Student: A lone tryptophan sits in the helical binding site of this target, a BadM/Rrf2 family transcriptional regulator from Desulfoluna.

The target sequence is: MKLSTKSRYGARILVELARHHATGIPLQVSEIARRQDIPMKYLEQLIRLLRLAGIVRSVRGPKGGHVLNVPPEEISLGRVVRLFEGQDELVECISSPETCIKATSCRFRQAWKEATDALYANLDQVKISDLMDPHSPTQK

The starting minibinder is: GEEEDEEEEEEIKEMLEPLEQWVEFVFDVFDESQEDAAIKFLEVIIKVLEKIMKAVPGNPKAQKLVREFLEKIEKMMEEAKEEAEES

Backbone model:
């Protein structure tokens, strides 16, 4: 049930790109970093992962930047979290029970599994398009 | 004893940390127009906290840690509802 900051920032990057998707105007890394308060080096790492997954593409040149490569209504939060965390299980002891041989950890195992399943069920129902501000200042 | 209570308290802190990351995710990613989705997500977290509370009946310090976290979530939910109603 643990998340890294990759999933939080990854989702925020995608929402920012989605707000500009209809305009077709690429966003530069510096602009996204400023708007979302994400360290530039970290943002570049996350953008690379999104590009490798086919979710983002880059446009070269002085007016270049990044755009969504997939409609925002087709990007679920569950897809984003799985991309950055690499597994459906959110706590290591669920996937590797031998690491959770503490007495108290074992008695919570069922609750962690139920929570993990329910959290991902919720994430799969939420799309990036559901998180957009319809009155973006960059829209006409 | 005291030593067993401290080990249980530490284990509870280790379990609360992932839950806190999920709460932060909800409030970073969902805006006020997504109140219903955010509430459903937080209800899953609250259910886990209630089960943890029941698993430590003889440890008042562990119970206090869980209760304080529940109160934090409830306060954040009330603040989010107030912002949504104002918009």
């Amino acid at each position: 049930m643990k998340l890294s900051t990759k999933s939080r920032y990854g989702a925020r990057i995608l929402v920012e790109l989605a707000r500009h998707h209809a305009t077709g105007i690429p966003l530069q890394v510096s602009e996204i970093a400023r708007r979302q308060d994400i360290p530039m080096k970290y943002l570049e790492q996350l953008i690379r992962l999104l590009r490798l997954a086919g979710i983002v593409r880059s446009v070269r040149g002085p007016k270049g930047g990044h755009v969504l490569n997939v409609p925002p209504e087709e990007i679920s939060l569950g897809r984003v979290v799985r991309l950055f965390e690499g597994q459906d299980e959110l706590v290591e002891c669920i996937s590797s029970p031998e690491t959770c041989i503490k007495a108290t950890s074992c008695r919570f195992r069922q609750a962690w599994k139920e929570a993990t399943d329910a959290l991902y069920a919720n994430l799969d129902q939420v799309k990036i398009s559901d998180l957009m501000d319809p009155h973006s200042p960059t829209q006409k | 004893g005291e030593e067993e209570d401290e080990e249980e308290e530490e284990e509870i802190k280790e379990m609360l940390e992932p839950l806190e990351q999920w709460v932060e995710f909800v409030f970073d990613v969902f805006d006020e127009s997504q109140e219903d989705a955010a509430i459903k997500f937080l209800e899953v977290i609250i259910k886990v906290l209630e089960k943890i509370m029941k698993a430590v009946p003889g440890n008042p310090k562990a119970q206090k840690l869980v209760r304080e976290f529940l109160e934090k979530i409830e306060k954040m939910m009330e603040e989010a509802k107030e912002e949504a109603e104002e918009s």

How do they meet?

Tutor: All structures and binding outcomes here are computed, not measured. That tryptophan, target Trp112, lies against Met15, Pro18 and Leu19 of the binder's first helix. The helix continues across a hydrophobic surface and past target Arg8 and Arg12. A loop then reaches target Leu131, and the second helix runs back over target Leu119 and Ala115.

Student: What happens with glutamate 8 to asparagine and tryptophan 22 to isoleucine, both in the binder's first helix?

Tutor: The pair is predicted to weaken binding, so the start remains the parent sequence. Asn8 loses the salt bridge to target Arg107. Trp22 rests on target Met1, Leu3, Leu119 and Leu123 and hydrogen-bonds to the Met1 backbone, whereas the smaller isoleucine keeps only Leu119. Either loss could matter.

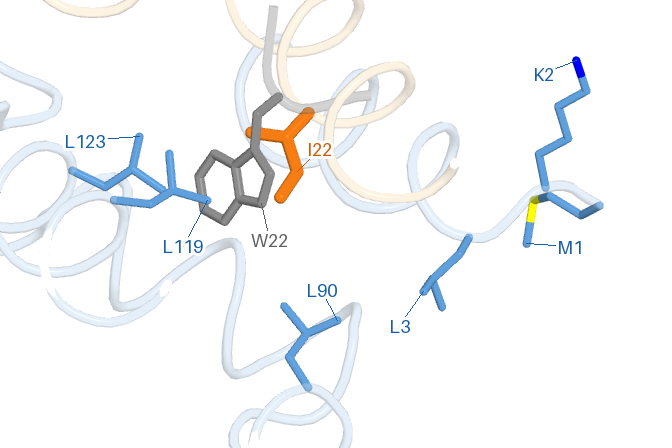
Tryptophan 22 to isoleucine, with the old side chain gray, the new one orange and target residues, including Met1, Leu3 and Leu119, blue. Here and below, any dashes link polar atoms that lie close in one sampled model; only those that persist from model to model count as bonds in the text.

Student: And valine 29 to threonine in the first helix, with lysine 40 to leucine in the second?

Tutor: This design is expected to be a weaker binder and is dropped. Val29 touches target Ala11 and Leu77, but threonine holds only Leu77. Position 40 just grazes target Asn122 either way, so a hydroxyl in a nonpolar spot is the likelier problem.

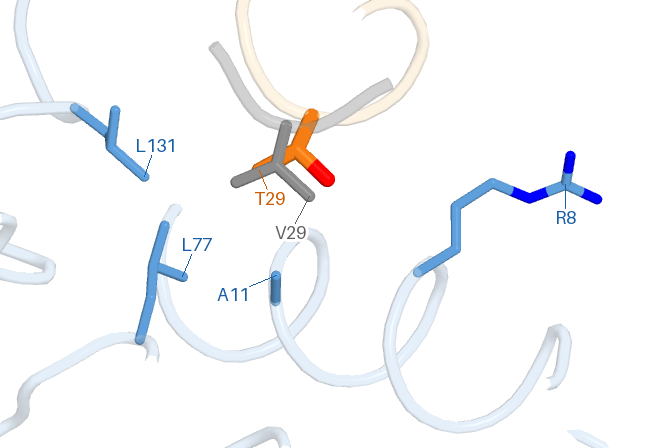
Valine 29 to threonine, near target Ala11 and Leu77.

Student: What about glutamine 34 to histidine in the loop and alanine 37 to histidine in the second helix?

Tutor: Together they are predicted to strengthen binding, and both enter the parent sequence. Like glutamine, His34 hydrogen-bonds to the backbone of target Asp130 and leans on Leu131. His37 reaches target Val126, where alanine has no lasting contact, so the gain may come from covering more surface.

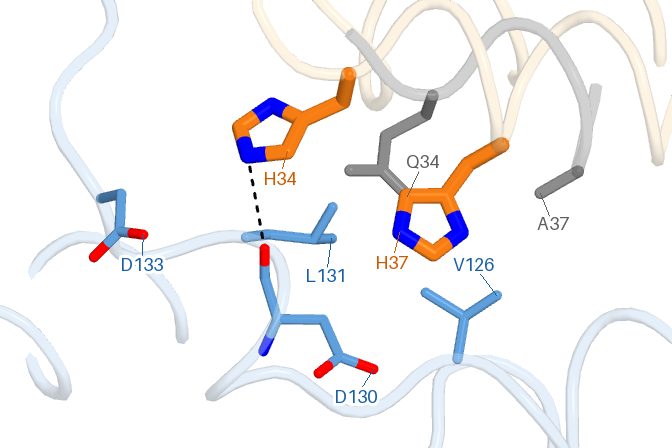
Glutamine 34 to histidine and alanine 37 to histidine, with target Val126, Asp130 and Leu131.

Student: How do aspartate 28 to glutamate and, in the loop, aspartate 31 to asparagine fare?

Tutor: They are expected to reduce affinity and are left behind. Asp28 forms a salt bridge with target Arg12, while the longer Glu28 pairs with both Arg8 and Arg12. Position 31 has no stable partner in either form. The contacts don't explain this result.

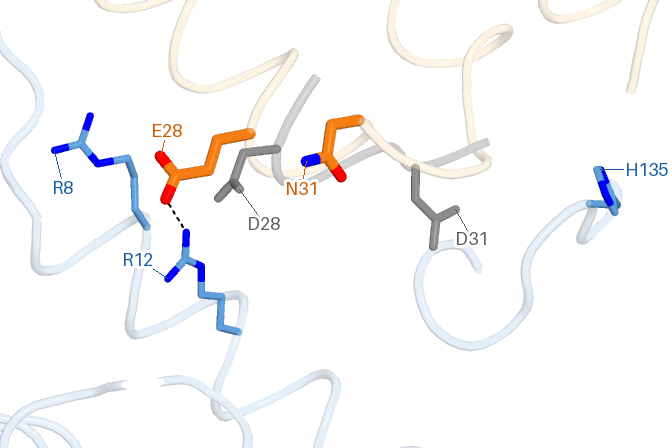
Aspartate 28 to glutamate and aspartate 31 to asparagine, with target Arg8, Arg12 and His135.

Student: What comes of phenylalanine 25 to asparagine with aspartate 31 to leucine?

Tutor: By the model, this design is far less likely to bind, and it is discarded. Phe25 projects from the first helix among target Leu3, Ser7, Arg8 and Val81. The variant cannot be placed reliably on the target, so its contacts are unknown. Replacing a well-packed ring with a small polar amide is a plausible cause.

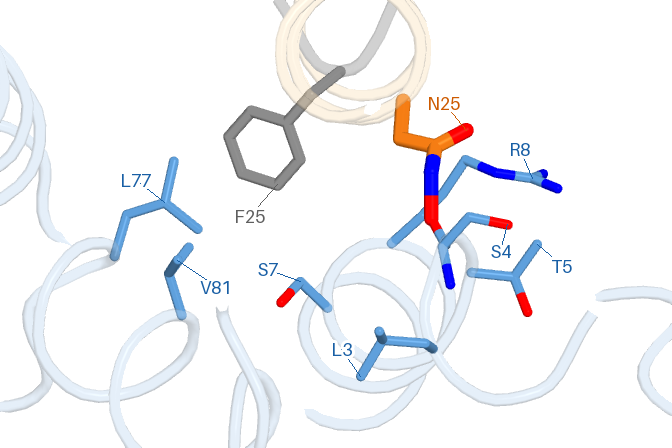
Phenylalanine 25 to asparagine, with target Leu3, Ser7, Arg8 and Val81.

Student: And glutamate 11 to phenylalanine in the first helix, plus serine 33 to aspartate in the loop?

Tutor: This combination is predicted to be advantageous, and both swaps carry forward. Phe11 takes over glutamate's contact with target Phe108, offering ring against ring, while binder Ile12 and Met15 let go of it. Ser33 lies against target His135, whereas Asp33 touches Pro134 and makes a backbone-to-backbone hydrogen bond with His135. Binder Glu17 also gains a salt bridge to target Lys2. Neither swap can be credited alone.

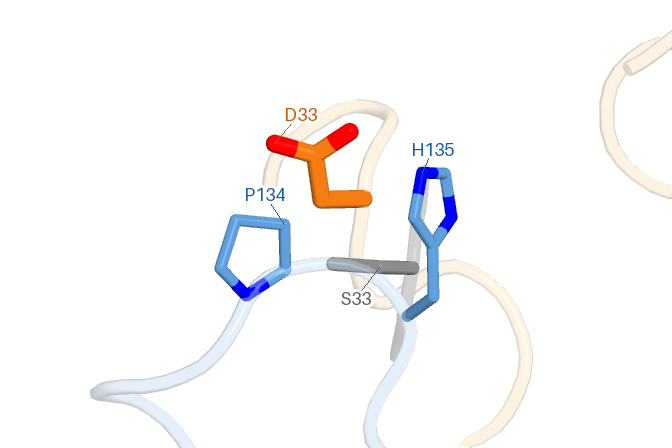
Serine 33 to aspartate, beside target Pro134 and His135.

Student: What about methionine 15 to leucine and tryptophan 22 to leucine, along the first helix?

Tutor: Binding is predicted to weaken sharply, so the parent sequence stands. Leu15 loses methionine's hold on target Trp112. Trp22 spans target Met1, Leu3, Leu119, Tyr120 and Leu123, but leucine reaches only Leu3. As with isoleucine, an aliphatic side chain seems too small to replace the indole, though both cases include another swap.

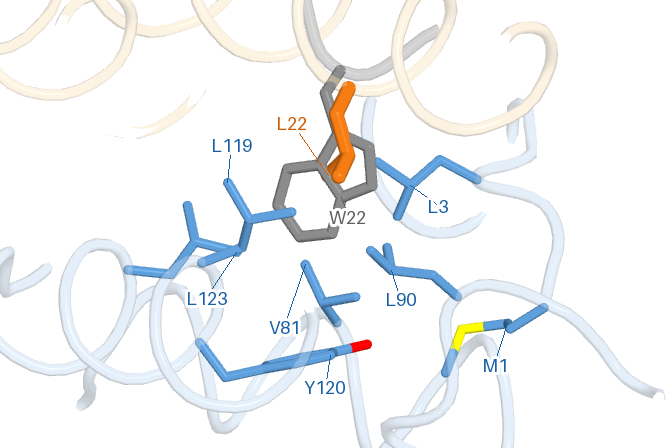
Tryptophan 22 to leucine, among target Met1, Leu3, Leu119, Tyr120 and Leu123.

Student: On the same helix, what do glutamate 24 to valine and aspartate 28 to glutamine do?

Tutor: They are predicted to be tolerated, but aren't adopted. Val24 trades a salt bridge with target Arg8 for packing against it, and Gln28 replaces the salt bridge to target Arg12 with a hydrogen bond. These arginines apparently accept neutral partners.

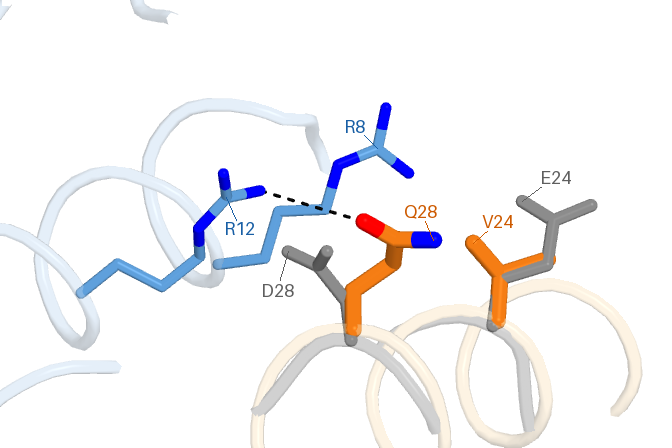
Glutamate 24 to valine and aspartate 28 to glutamine, with target Arg8 and Arg12.

Student: How about two loop swaps, histidine 34 to leucine and valine 56 to lysine?

Tutor: A much weaker binder is expected, and neither stays. Leu34 still touches target Leu131, but its side chain cannot make the hydrogen bonds that histidine now forms with the Leu131 and Asp133 backbone. Lys56 keeps valine's contact with target Phe108 while bringing a charge to a nonpolar patch. Both could contribute.

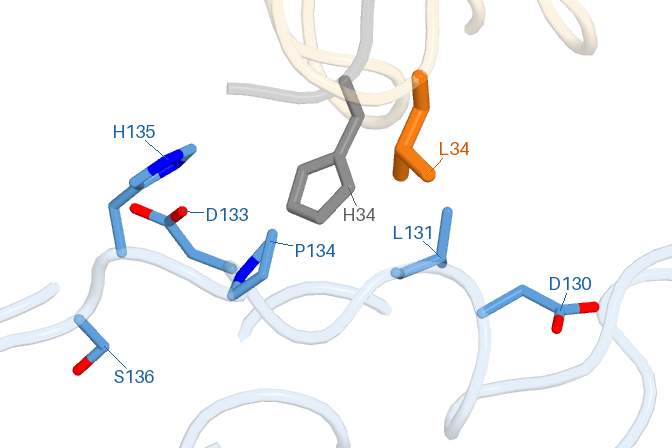
Histidine 34 to leucine, near target Asp130, Leu131 and Asp133.

Student: And phenylalanine 25 to tyrosine, with alanine 55 to valine at the end of the second helix?

Tutor: Predicted binding is about the same, so the parent sequence is unchanged. Tyr25 keeps the ring's contacts with target Leu3, Ser7, Arg8 and Val81, though it loses Leu123. Val55 stays on target Phe108 and adds a backbone hydrogen bond to Arg107. Retaining an aromatic ring at 25 may be enough here.

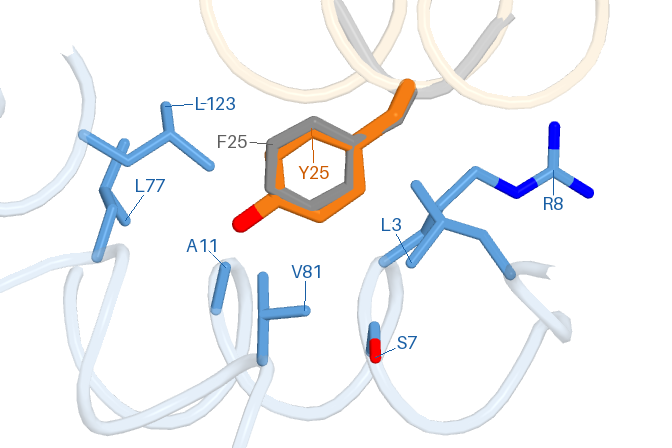
Phenylalanine 25 to tyrosine, among target Leu3, Ser7, Arg8, Val81 and Leu123.

Student: What follows from proline 18 to threonine and aspartate 33 to leucine?

Tutor: Affinity is expected to hold level, and neither swap is kept. Thr18 meets target Trp112 as proline does. Leu33 preserves the packing with target Pro134 and the backbone bond to His135, which suggests that this loop position doesn't need a charge.

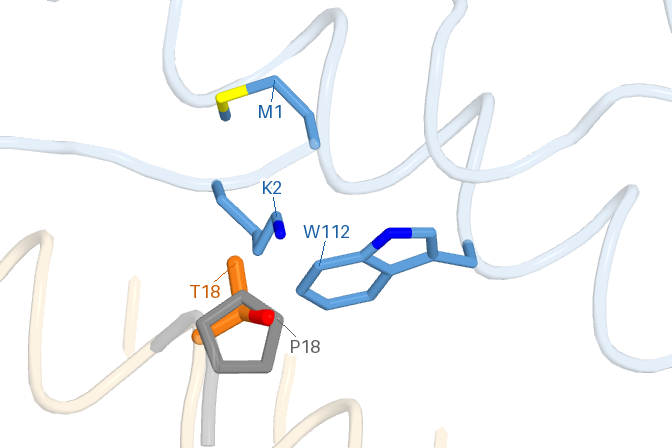
Proline 18 to threonine, with target Met1, Lys2 and Trp112.

Student: In the second helix, what about phenylalanine 41 to leucine and valine 48 to isoleucine?

Tutor: These are predicted to be damaging and are set aside. Phe41 covers target Leu119, Asn122 and Leu123, and leucine loses Leu119. Ile48 picks up that residue alongside target Ala115, but binder Trp22 loses target Tyr120 and binder Phe25 loses target Leu123. The ring at 41 may help seat its aromatic neighbours.

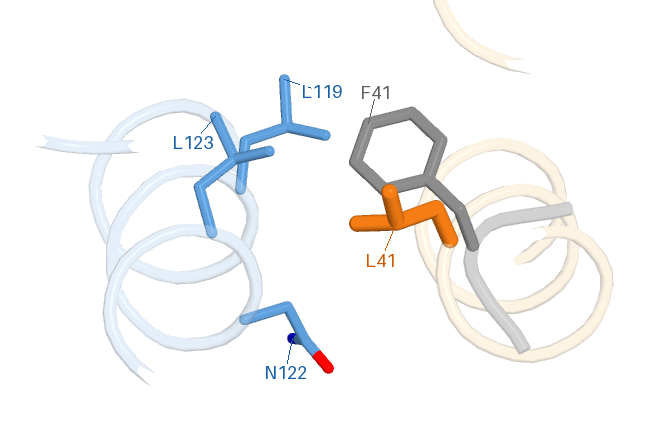
Phenylalanine 41 to leucine, beside target Leu119, Asn122 and Leu123.

Student: And glutamine 21 to serine with phenylalanine 30 to tyrosine, in the first helix?

Tutor: The pair is expected to enhance affinity and joins the parent sequence. Ser21 keeps the hydrogen bond to the backbone of target Leu3 and adds contact with Lys2. Tyr30 sits on target Leu77, Val126 and Leu131 just as phenylalanine does, and binder Ile45 replaces Val44 against target Leu119. The shorter serine might allow a closer fit, but the contacts don't settle which swap helps.

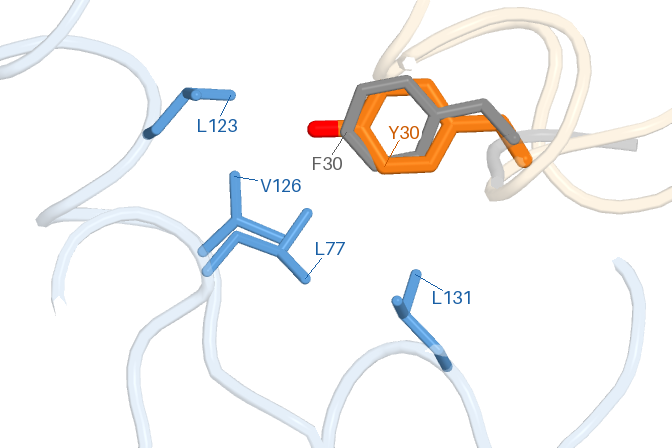
Phenylalanine 30 to tyrosine, with target Leu77, Val126 and Leu131.

Student: How do proline 18 to phenylalanine and, at the binder's tail, serine 87 to glutamine compare?

Tutor: The design is about as likely to bind, by the model, and isn't retained. Phe18 adds target Leu119 to proline's contacts with Met1 and Trp112. However, binder Leu19 leaves target Trp112, and binder Trp22 loses its hydrogen bond to target Met1, so gains and losses may cancel. Position 87 makes no lasting contact either way.

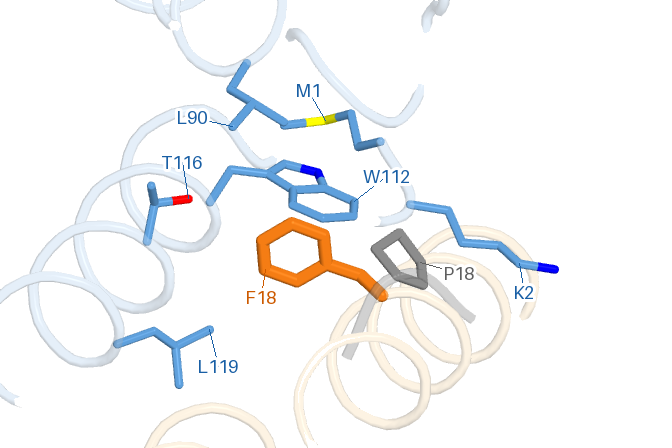
Proline 18 to phenylalanine, near target Met1, Trp112 and Leu119.

Student: What about glutamate 32 to glutamine in the loop, with lysine 40 to glutamine?

Tutor: Little change in binding is predicted, so the parent sequence stays. Gln32 newly brushes target His135. Lys40 only skims target Asn122, while Gln40 hydrogen-bonds to Thr138. A bond near the target's end, probably exposed to water, may be worth little.

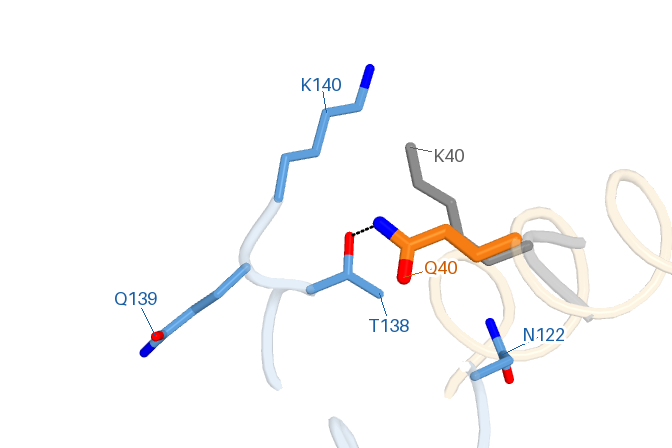
Lysine 40 to glutamine, with target Asn122 and Thr138.

Student: And aspartate 36 to glutamate with lysine 40 to arginine, in the second helix?

Tutor: This pair is predicted to be tolerated without benefit, and isn't carried on. Both swaps preserve charge. The longer side chains just reach target Thr138, and Arg40 still grazes target Asn122, as befits positions on the rim.

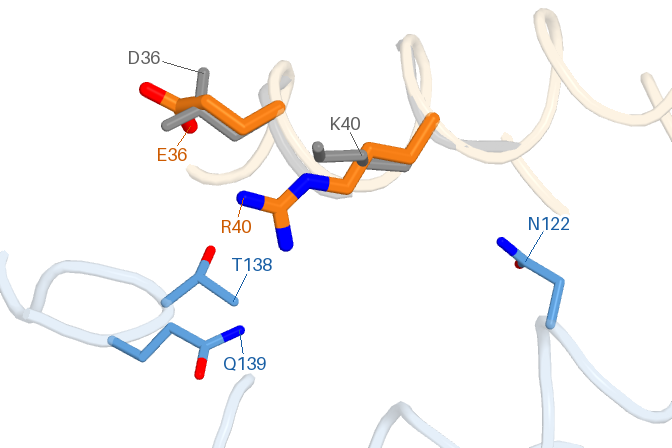
Aspartate 36 to glutamate and lysine 40 to arginine, near target Asn122, Thr138 and Gln139.

Student: What happens with phenylalanine 25 to tyrosine and tyrosine 30 to tryptophan?

Tutor: They are expected to reduce affinity greatly and are rejected. Tyr25 keeps phenylalanine's partners and adds a hydrogen bond to the backbone of target Leu77. Trp30 still meets target Leu77, Val126 and Leu131, so the contacts don't account for the drop. Since Tyr25 is tolerated in an earlier design, the bulk of Trp30, alone or combined with it, is a reasonable suspect.

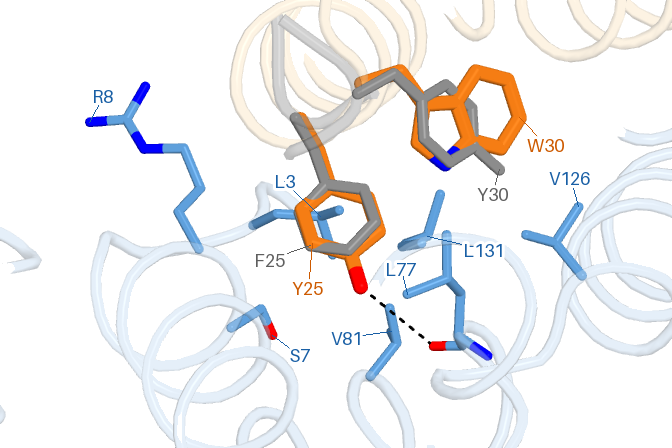
Phenylalanine 25 to tyrosine and tyrosine 30 to tryptophan, with target Leu3, Leu77, Val81, Val126 and Leu131.

Student: How about glutamate 4 to arginine, early in the first helix, with phenylalanine 41 to leucine?

Tutor: The prediction is that they are severely damaging, so neither is kept. Glu4 only brushes target Thr104, but Arg4 puts a positive charge near target Arg107. Leu41 retains target Asn122 while losing Leu119 and Leu123. Repulsion may add to the packing loss seen in both Leu41 designs.

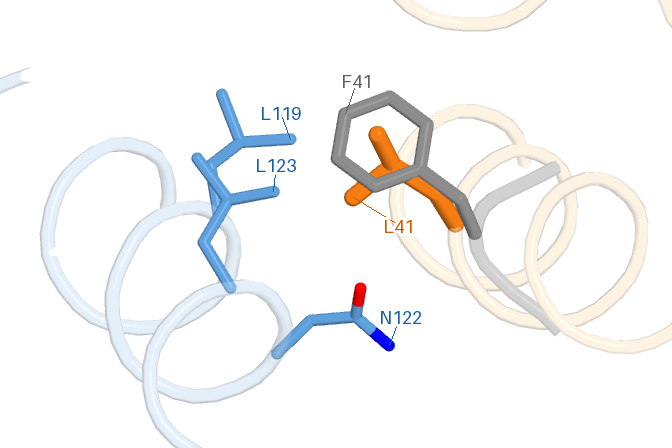
Phenylalanine 41 to leucine, with target Leu119, Asn122 and Leu123.

Student: And serine 21 to proline with phenylalanine 41 to tyrosine?

Tutor: This design is expected to be a far weaker binder and is dropped. Pro21 touches target Leu3 but loses serine's hydrogen bond to its backbone. Proline also lacks an amide hydrogen and may distort the helix, consistent with binder Pro18 leaving target Trp112. Tyr41 keeps target Leu119, Asn122 and Leu123, although its hydroxyl could carry a cost too.

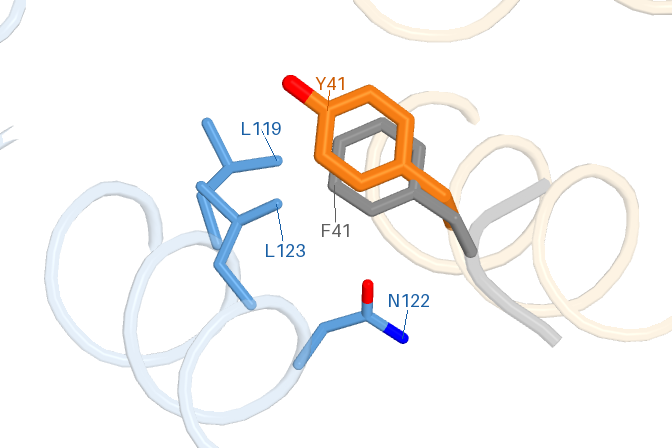
Phenylalanine 41 to tyrosine, beside target Leu119, Asn122 and Leu123.

Student: Which design comes out best overall?

Tutor: The one combining glutamate 11 to phenylalanine, glutamine 21 to serine, phenylalanine 30 to tyrosine, serine 33 to aspartate, glutamine 34 to histidine and alanine 37 to histidine. It is expected to be a far stronger binder than the start, and its interface is modelled with confidence.

Its sequence is: GEEEDEEEEEFIKEMLEPLESWVEFVFDVYDEDHEDHAIKFLEVIIKVLEKIMKAVPGNPKAQKLVREFLEKIEKMMEEAKEEAEES

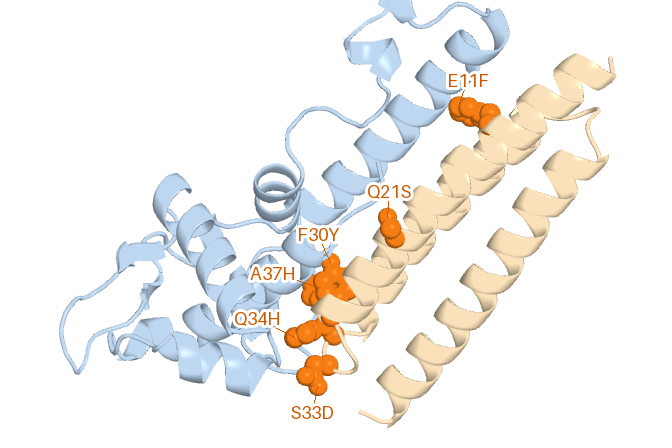
The whole final complex, with the target pale blue, the binder pale orange and side chains that differ from the start as orange spheres.

Student: So what does this target want from a binder?

Tutor: The predictions favor an aromatic core, though paired swaps make each assignment an inference. Binder Trp22 spans target Met1, Leu3, Leu119 and Leu123. Binder Phe25 fits among target Leu3, Arg8 and Val81, binder Tyr30 covers target Leu77, Val126 and Leu131, and binder Phe41 lies on target Leu119 and Leu123.

Around that core, they favor nonpolar binder residues at 11 and 56 for target Phe108, at 15 for target Trp112, and at 29 for target Ala11 and Leu77. Binder positions 21 and 34 suit side chains that hydrogen-bond to the target's backbone, such as serine and histidine. Binder positions 18, 24, 32, 33, 36 and 40 appear more permissive.

The predictions disfavor shrinking the binder's rings at 22, 25 or 41, and they caution against tryptophan at 30 and proline at 21. Near target Arg107, they favor keeping the binder acidic and avoiding positive charge.